# Designing an antibody Fv against a Spirochaetota nucleotidyltransferase

Target, a nucleotidyltransferase from unclassified Spirochaetota (possibly one domain): MNQEIVNTLRSSKKYMQDTYNITKLGVFGSFARGDERADSDVDILVEFALTPGMKEFFGVEEYIENLLKRKIDLVREKGIRPELKENILSEVIFI

Starting antibody Fv: VH: QVQLQQSGAELMKPGASVKISCKATGYTLTYYYMAWVKQRPGHGLEWIGEILTKYGIINYNEKFKGKATFTADTSSNTAYMQLSSLTSEDSAVYYCARDTVARPLLRYWGQGTTLTVSS VL: DIQMTQTTSSLSASLGDRVTISCRASQDDDYYLNWYQQKPDGTVKLLIYYSDKLQSGVPSRFSGSGSGTDYSLTISNLEQEDIATYFCQQSSVLPGTFGGGTKLEIK

Here is the predicted structure of the unmutated complex.
């Protein structure tokens, strides 16, 4: 796993919880597996206490992109394709 | 950076089969859906379906079941679409595109492959 | 399947104009609408995802809006490079269906 990305996200988790009402935050994909390339997007799993409005969802995405200085793919847990959910959740590194 | 390079144009006769390739660079195709999209001249875009090779998952648009078959070769990082029993209605430009693990979103596209089916 | 309708198949406008391209879903699409640009050479790019989110590298003169069944793409300060065909795509359910496209030409 990419420890720098994980540590950076952990340092800002409280802010994101308070500002965007998130209840889960995790890293999956290449950054969780450790096979990322220098220009890889970061796959981020998120969940919210209540169904997010556009402010919450895209606010989190923009915040994390600025924090990591990388393009991210922000995915709600409820938005994962049903056939992939178990497999993605088994690889997620929760923050 | 992510790039999708497709095989070249094909000229085929009715009743034949054709296999179009889509080689991925900049990522490992095994972990992402590869979608296929059809565009006939003067028409819009039609989603054909997609394949995720890691788990052997294939989703076809019902309209293309029996027409299109998706495969992939992980050693060459290449996805394939085979079209069978070709007719003139199969004449189109075909795109591959990388899709997400969530709802469909095609961020990266191949350059397109022109298929002409004529007698 | 959710059907996507782009009523305007072609549109002419002048450089510097503000243009709006409409897209309607046959049922509620719940924000999951994307916009793609196809240049005359066949090159396709994602412009807008999830109704109004701008893809990285896309100029800020492009914007999206809408929810439910009615969506639009707006281009402000139209430039020569914006000559293209614009497609919407619903991504709420499979199959991810596309609108018929709106071809934009510069007068």
């Amino acid at each position: 796993m990419n420890q720098e990305i994980v540590n950076t996200l952990r340092s800002s988790k409280k802010y994101m919880q308070d500002t965007y009402n998130i209840t889960k935050l995790g890293v999956f994909g290449s950054f969780a597996r450790g096979d990322e390339r220098a220009d890889s997007d970061v796959d981020i799993l998120v969940e919210f206490a209540l169904t997010p409005g556009m402010k919450e969802f895209f606010g989190v995405e923009e915040y994390i992109e600025n924090l990591l200085k990388r393009k991210i793919d922000l995915v709600r847990e409820k938005g994962i394709r049903p056939e992939l959910k178990e497999n993605i959740l088994s690889e997620v590194i929760f923050i | 950076q992510v790039q999708l390079q497709q095989s070249g144009a094909e000229l085929m006769k009715p009743g034949a089969s054709v296999k179009i390739s889509c080689k991925a660079t900049g990522y490992t195709l095994t972990y992402y859906y590869m979608a296929w999209v059809k565009q006939r001249p003067g028409h819009g875009l039609e989603w054909i379906g997609e394949i995720l090779t890691k788990y052997g998952i294939i989703n076809y648009n019902e309209k293309f079941k029996g027409k299109a078959t998706f495969t992939a070769d992980t050693s060459s990082n290449t996805a394939y679409m085979q079209l069978s029993s070709l007719t003139s209605e199969d004449s189109a430009v075909y795109y591959c595109a990388r899709d997400t693990v969530a709802r469909p979103l095609l961020r990266y596209w191949g350059q397109g492959t022109t298929l002409t089916v004529s007698s | 399947d959710i059907q996507m309708t782009q009523t305007t198949s072609s549109l002419s406008a002048s450089l510097g104009d503000r243009v709006t391209i409409s897209c309607r879903a046959s049922q509620d699409d719940d924000y999951y609408l994307n916009w793609y640009q196809q240049k005359p050479d066949g090159t396709v790019k994602l412009l807008i995802y999830y109704s109004d989110k701008l893809q990285s590298g896309v100029p800020s003169r492009f914007s999206g809006s809408g929810s439910g069944t009615d969506y639009s793409l707006t281009i402000s300060n139209l430039e020569q490079e914006d000559i293209a065909t614009y497609f919407c795509q619903q991504s709420s359910v499979l199959p991810g269906t596309f609108g018929g496209g709106t071809k934009l030409e510069i007068k």

Structures and outcomes alike are computational: a prediction, not an assay, decides each verdict. Numbering is sequential along each chain, and binder residues are marked heavy or light.

The target site combines hydrophobic patches (M54, F57 and F58; F28, L84 and I88) with charged residues such as R33, D43, D73, R81 and E83. At the start, the light chain covers the first patch and the heavy chain the second, while heavy E50 and D99 form salt bridges with target R81.

## 1. Heavy K54R + light D52S

The heavy K54R + light D52S form is predicted to grip the target more tightly than the starting design. Heavy K54 in CDR-H2 has no stable partner, whereas arginine reaches a salt bridge with target E91, despite lying near positive target R33. Light S52 removes a charge from beside target M54 and only grazes it. Either replacement could help, and both are carried forward.

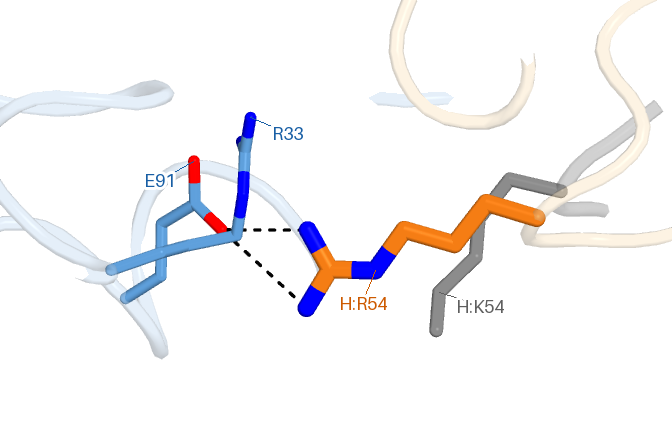
Heavy K54R with target R33 and E91, showing the old side chain in gray, the new in orange and the target's residues in blue. Dashes in these pictures mark polar contacts in a single prediction; the text goes by what most predictions agree on, which may be fewer bonds.

## 2. Heavy Y27R + Y31F + R54L + light Y49F

In this variant, predicted recognition is far poorer than in the best design so far, and no reliable complex emerges. Heavy L54 cannot keep the salt bridge to target E91, and light F49 lacks the hydroxyl that bonds to target E61. Heavy R27 may also repel target R37, while heavy F31 retains a ring where tyrosine met target R33. Their separate effects are unknown.

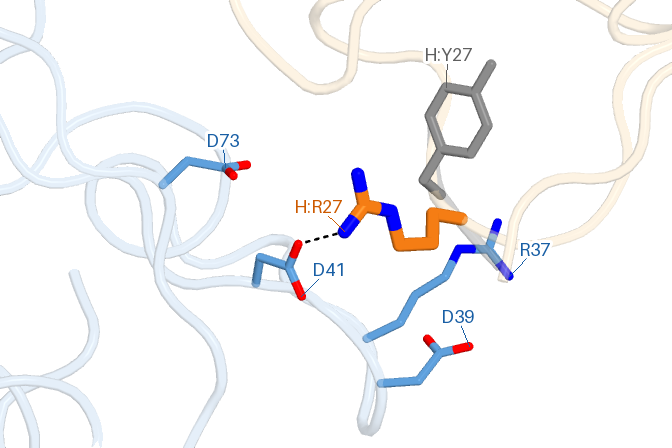
Heavy Y27R with target R37, D39, D41 and D73.

## 3. Heavy G26Y + Y27N + Y31G + Y33K

When these CDR-H1 replacements are applied, predicted contact weakens greatly, leaving the binding geometry uncertain. Heavy positions 26 and 27 previously only skim the target, but heavy Y31 rests on target R33, and heavy Y33 lies against target R81 and L84 while bonding to E83. Losing those rings and placing lysine near target R81 are plausible costs.

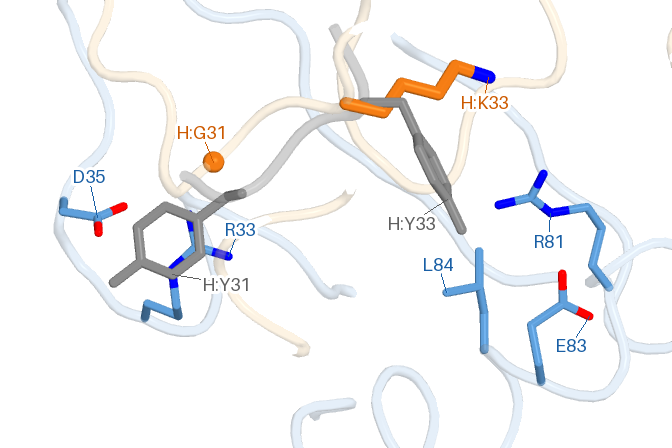
Heavy Y33K + Y31G with target R33, D35, R81, E83 and L84.

## 4. Heavy V101P + A102G

The heavy V101P + A102G form is expected to grip less tightly. In CDR-H3, proline keeps valine's contact with target F28 but not with L84 or I88, and glycine gives up alanine's contact with target V75. Backbone hydrogen bonds to target R81 survive. The lost hydrophobic packing may outweigh new light-chain contacts with target R76 and R81.

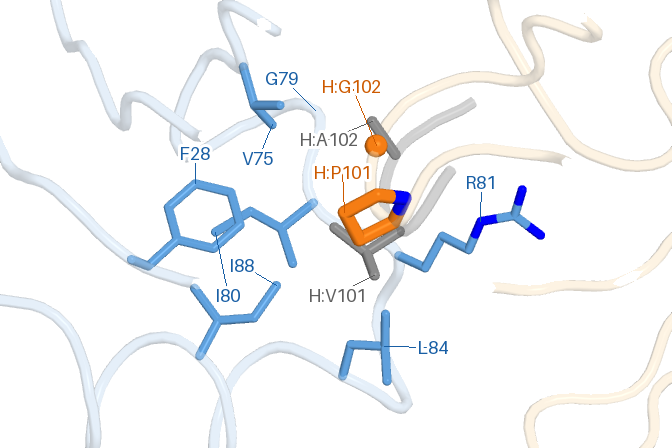
Heavy V101P + A102G with target F28, V75, R81, L84 and I88.

## 5. Heavy Y55D + N59D

In the heavy Y55D + N59D variant, computed recognition is much poorer, with no dependable placement of the binder. Heavy Y55 in CDR-H2 covers target L84 and N87, a surface that a short, charged aspartate probably suits badly. Heavy N59 only brushes target R81 and E83, though its replacement may contribute.

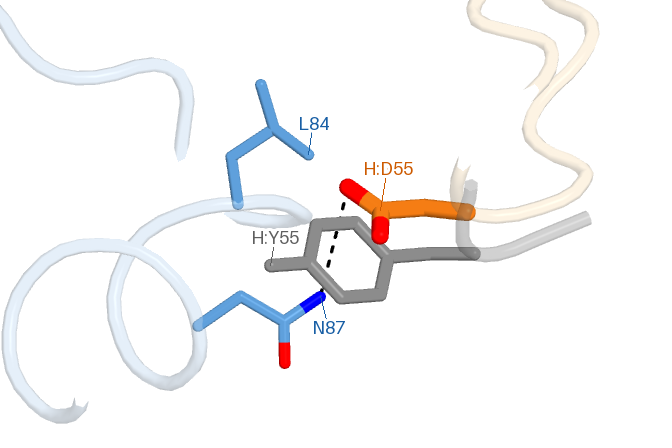
Heavy Y55D with target L84 and N87.

## 6. Heavy L52V + light Y49F

When heavy L52V + light Y49F is applied, contact is expected to weaken. The complex is too uncertain to inspect. Valine may be too short to reach target L84 as leucine does, and phenylalanine cannot make the framework tyrosine's hydrogen bond to target E61.

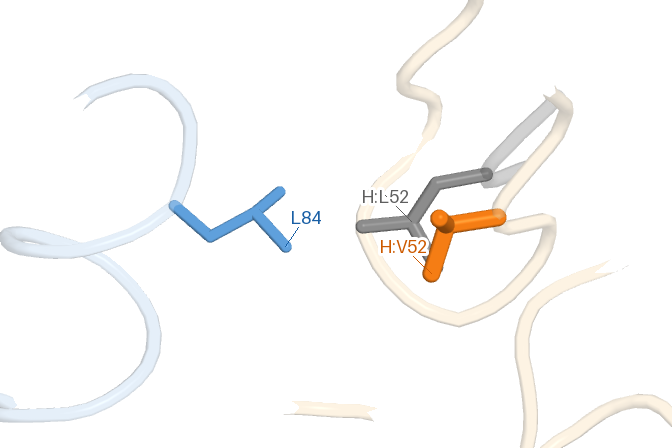
Heavy L52V with target L84.

## 7. Heavy N59R + light S52V

The heavy N59R + light S52V form is predicted to grip about as tightly as the best design so far. Arginine forms a salt bridge with target E83 and valine settles against target M54 and F58, where the old side chains make only glancing contact. Heavy A102 loses target V75, however, which may offset these gains. Neither replacement is kept.

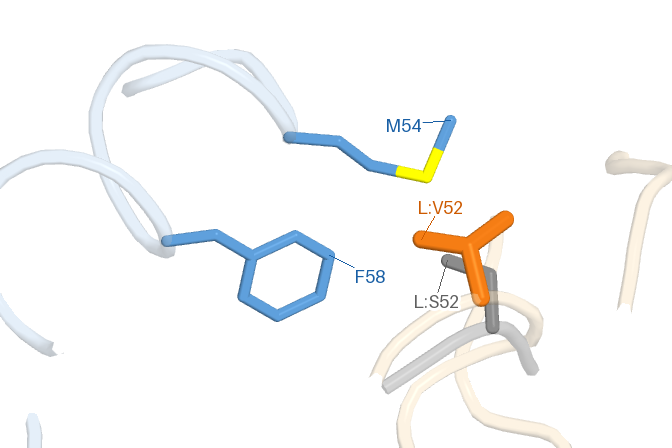
Light S52V with target M54 and F58.

## 8. Heavy Y31D + T100H + V101P + A102G

In this variant, predicted recognition is better, and all four replacements are carried forward. Heavy D31 turns packing against target R33 into a salt bridge. Heavy H100 hydrogen-bonds to target D43 and D73, where threonine offers a backbone bond to target R81. Heavy R54 switches from target E91 to D35, and heavy Y55 picks up target E91.

Heavy P101 and G102 make little contact. Since that pair loses ground alone in variant 4, the gain probably comes from heavy D31, H100 or their interplay with the altered loop.

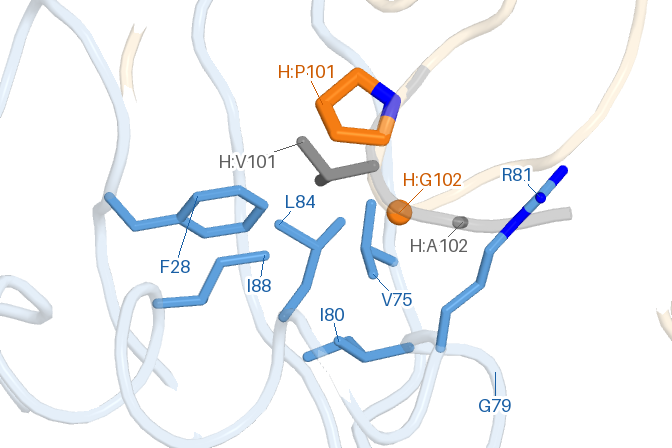
Heavy V101P + A102G with target F28, V75, G79, R81, L84 and I88.

## 9. Heavy T28I + L52I

With heavy T28I + L52I, modelled contact weakens sharply. Heavy I28 engages target R37 more fully than threonine does, and heavy I52 still meets target L84. Heavy Y33, H100 and R103 lose polar links to target E83, D43 and E61 respectively, but other contacts form, so the size of the drop is hard to explain.

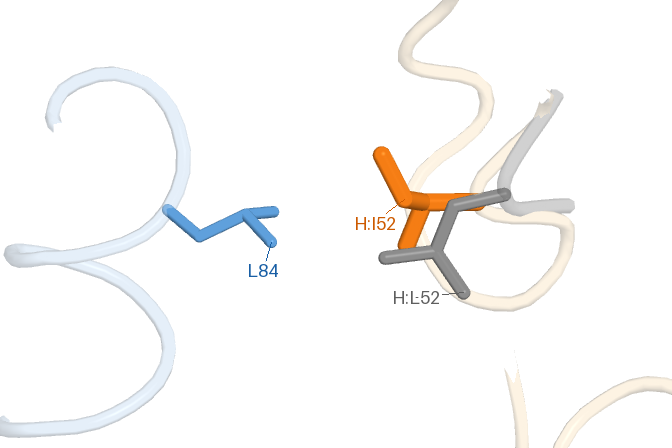
Heavy L52I with target L84.

## 10. Heavy L52I + L105I

The heavy L52I + L105I form is predicted to grip far less tightly. Heavy position 105 has no lasting target contact with either side chain, and heavy I52 remains against target L84. Hydrogen bonds to target D43, E83 and E91 disappear. Heavy L52I, shared with variant 9, is the likelier cause, although neither variant isolates it.

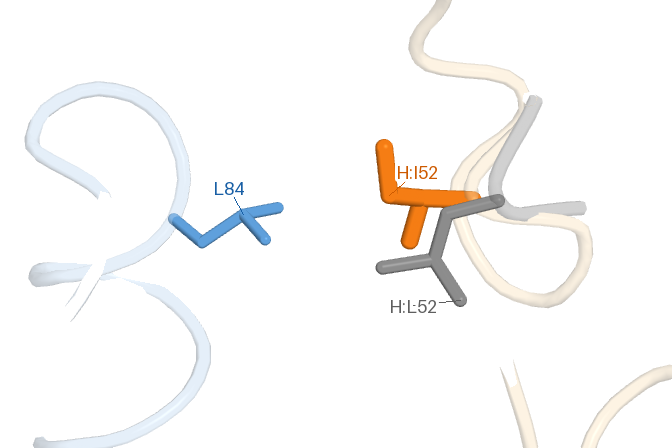
Heavy L52I beside target L84.

## 11. Heavy Y33D + P104F + light Y49F + Y50A

In this variant, computed recognition is far poorer, and the binder's position is unresolved. The replacements strip the heavy Y33 ring from target L84 and the light Y50 ring from target M54 and F58, plausibly undermining both hydrophobic patches. Heavy F104 adds bulk where proline grazes target G79 and R81, and light position 49, previously against target F58, loses its hydroxyl.

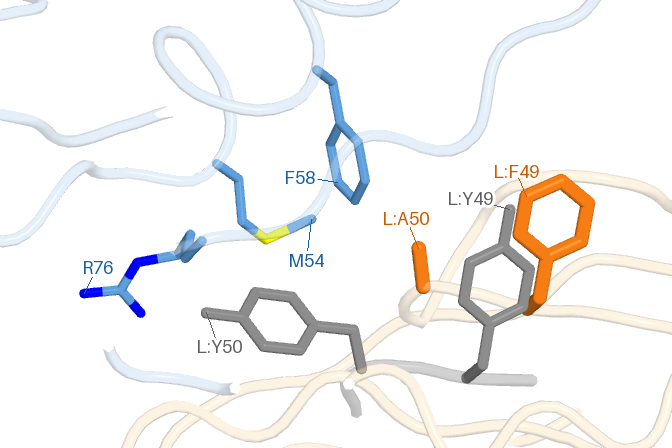
Light Y50A + Y49F with target M54, F58 and R76.

## 12. Light Q55E + G96V

When light Q55E + G96V is applied, contact is expected to strengthen, and both replacements are kept. Neither original residue holds the target, and of the new ones only valine brushes target R81. The benefit may be indirect: light D30 gains a salt bridge with target K78 and light S91 a backbone hydrogen bond to target R81, although heavy Y33 loses its bond to target E83.

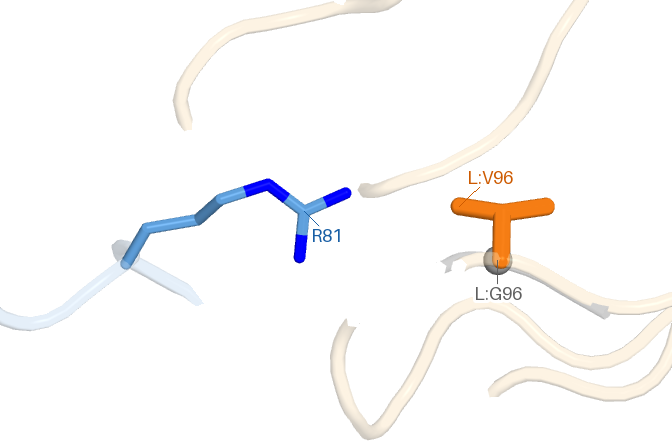
Light G96V with target R81.

## 13. Heavy D31Y + N59T

The heavy D31Y + N59T form is predicted to grip much less tightly, and yields no trustworthy complex. Restoring tyrosine forfeits the salt bridge to target R33, even though it removes a like charge near target D35. Threonine may also miss the hydrogen bond that heavy N59 now makes to target E83. Either loss could matter.

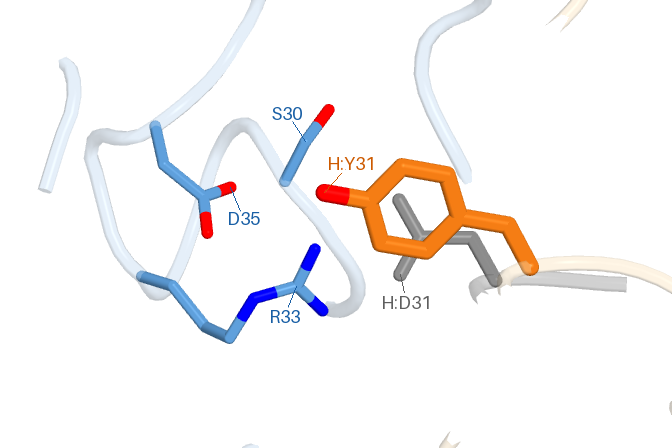
Heavy D31Y with target S30, R33 and D35.

## 14. Heavy G26I + Y32F

In the heavy G26I + Y32F variant, predicted recognition is poorer. Heavy G26 and Y32 lightly touch target R37 and D73 respectively, and their replacements lose even that. Such small contacts explain little, but isoleucine may restrict a CDR-H1 backbone shape that glycine allows.

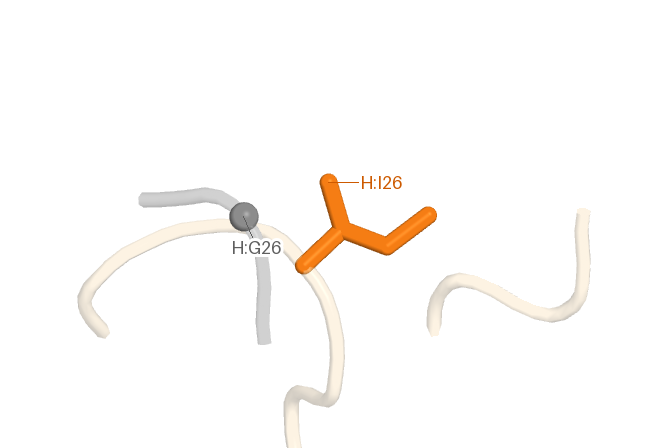
Heavy G26I, with no target residue near enough to draw.

## 15. Heavy Y33D + light S91L

With heavy Y33D + light S91L, computed contact weakens greatly and no clear binding arrangement remains. As in variant 11, aspartate replaces a ring that covers target L84, and here also R81. An opposite charge apparently does not make up for that packing, though leucine could also disturb the light S91 backbone bond to target R81.

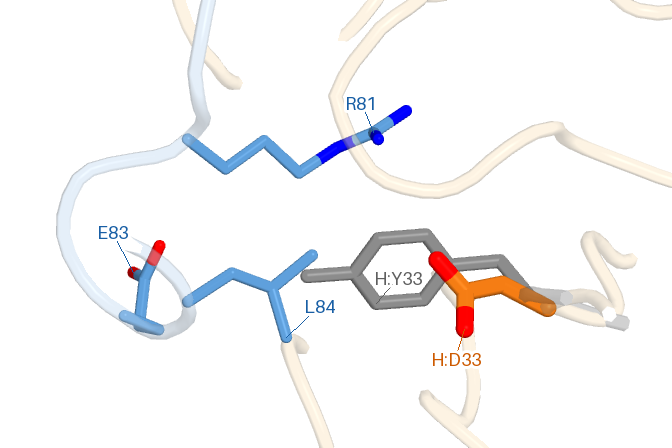
Heavy Y33D with target R81, E83 and L84.

## 16. Heavy L52I

The heavy L52I form is predicted to grip far less tightly. This replacement alone could therefore account for variants 9 and 10. Both isomers lie against target L84, and losing the salt bridge between light D30 and target K78 does not readily explain so large a drop. Branching next to the backbone may fit poorly here, which would also agree with valine in variant 6.

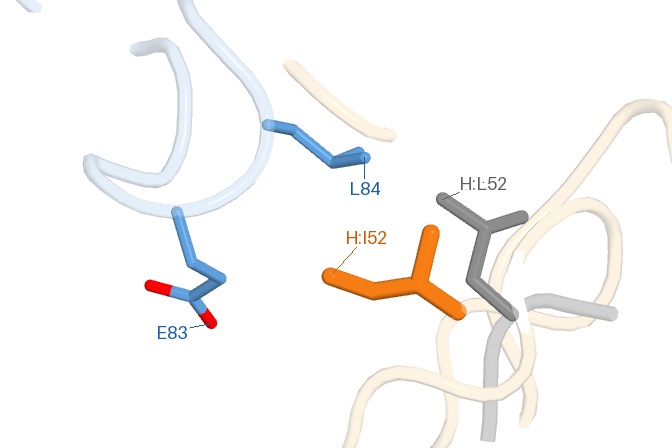
Heavy L52I with target E83 and L84.

## 17. Heavy D99L

In the heavy D99L variant, predicted recognition is better, and the replacement is carried forward. Leucine gives up a salt bridge with target R81 and scarcely touches it, while heavy R103 trades packing against target L74 for a hydrogen bond to its backbone. With heavy E50 also available to pair with target R81, burying a second acid may cost more than it returns.

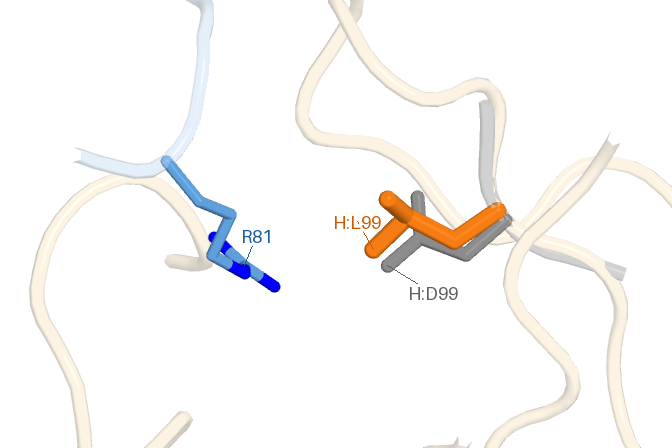
Heavy D99L with target R81.

## 18. Heavy T28I + light Y31D

When heavy T28I + light Y31D is applied, predicted contact stays about the same, and neither replacement is kept. Isoleucine again leans on target R37, and light Y32 gains contact with target K78, without evident benefit. Light position 31 has no stable partner before or after.

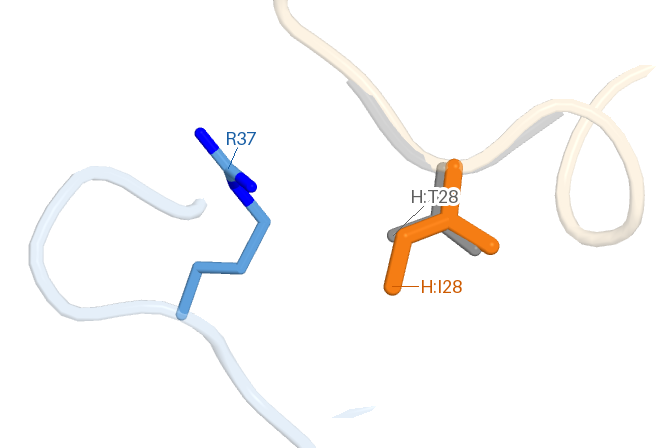
Heavy T28I with target R37.

## The resulting design

Variant 17 is the best overall, with predicted binding far better than at the start. It carries heavy Y31D + K54R + D99L + T100H + V101P + A102G and light D52S + Q55E + G96V.

Final sequence: VH: QVQLQQSGAELMKPGASVKISCKATGYTLTDYYMAWVKQRPGHGLEWIGEILTRYGIINYNEKFKGKATFTADTSSNTAYMQLSSLTSEDSAVYYCARLHPGRPLLRYWGQGTTLTVSS VL: DIQMTQTTSSLSASLGDRVTISCRASQDDDYYLNWYQQKPDGTVKLLIYYSSKLESGVPSRFSGSGSGTDYSLTISNLEQEDIATYFCQQSSVLPVTFGGGTKLEIK

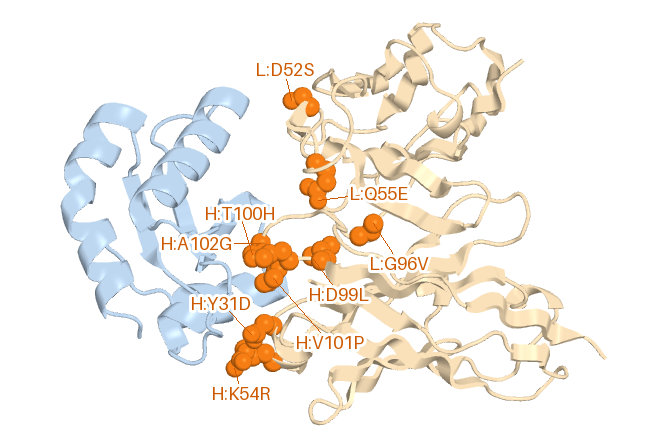
The whole final complex, with the target pale blue, the binder pale orange and side chains that differ from the start as orange spheres.

## What this target wants

The predictions favor aromatic and aliphatic cover on both hydrophobic patches. Heavy Y33, L52, Y55 and I57 surround target L84, while light Y49 and Y50 cover target F58, with the latter extending to target M54 and F57. Leucine at heavy 52 is the most directly supported of these preferences.

Around those patches, the predictions favor complementary polar groups: an acid at heavy 31 for target R33, arginine at heavy 54 for target D35 or E91, histidine at heavy 100 for target D43, and arginine at heavy 103 for target E61 and D73. Target R81 is held by heavy E50 and the light S91 backbone, with leucine preferred over another acid at heavy 99.

They disfavor isoleucine and probably valine at heavy 52, charged replacements for heavy Y33 or Y55, and removal of the light Y50 ring, although only the isoleucine is tested alone. An added contact is not enough by itself: variants with extra packing at heavy 28 or a salt bridge at heavy 59 bring no predicted gain.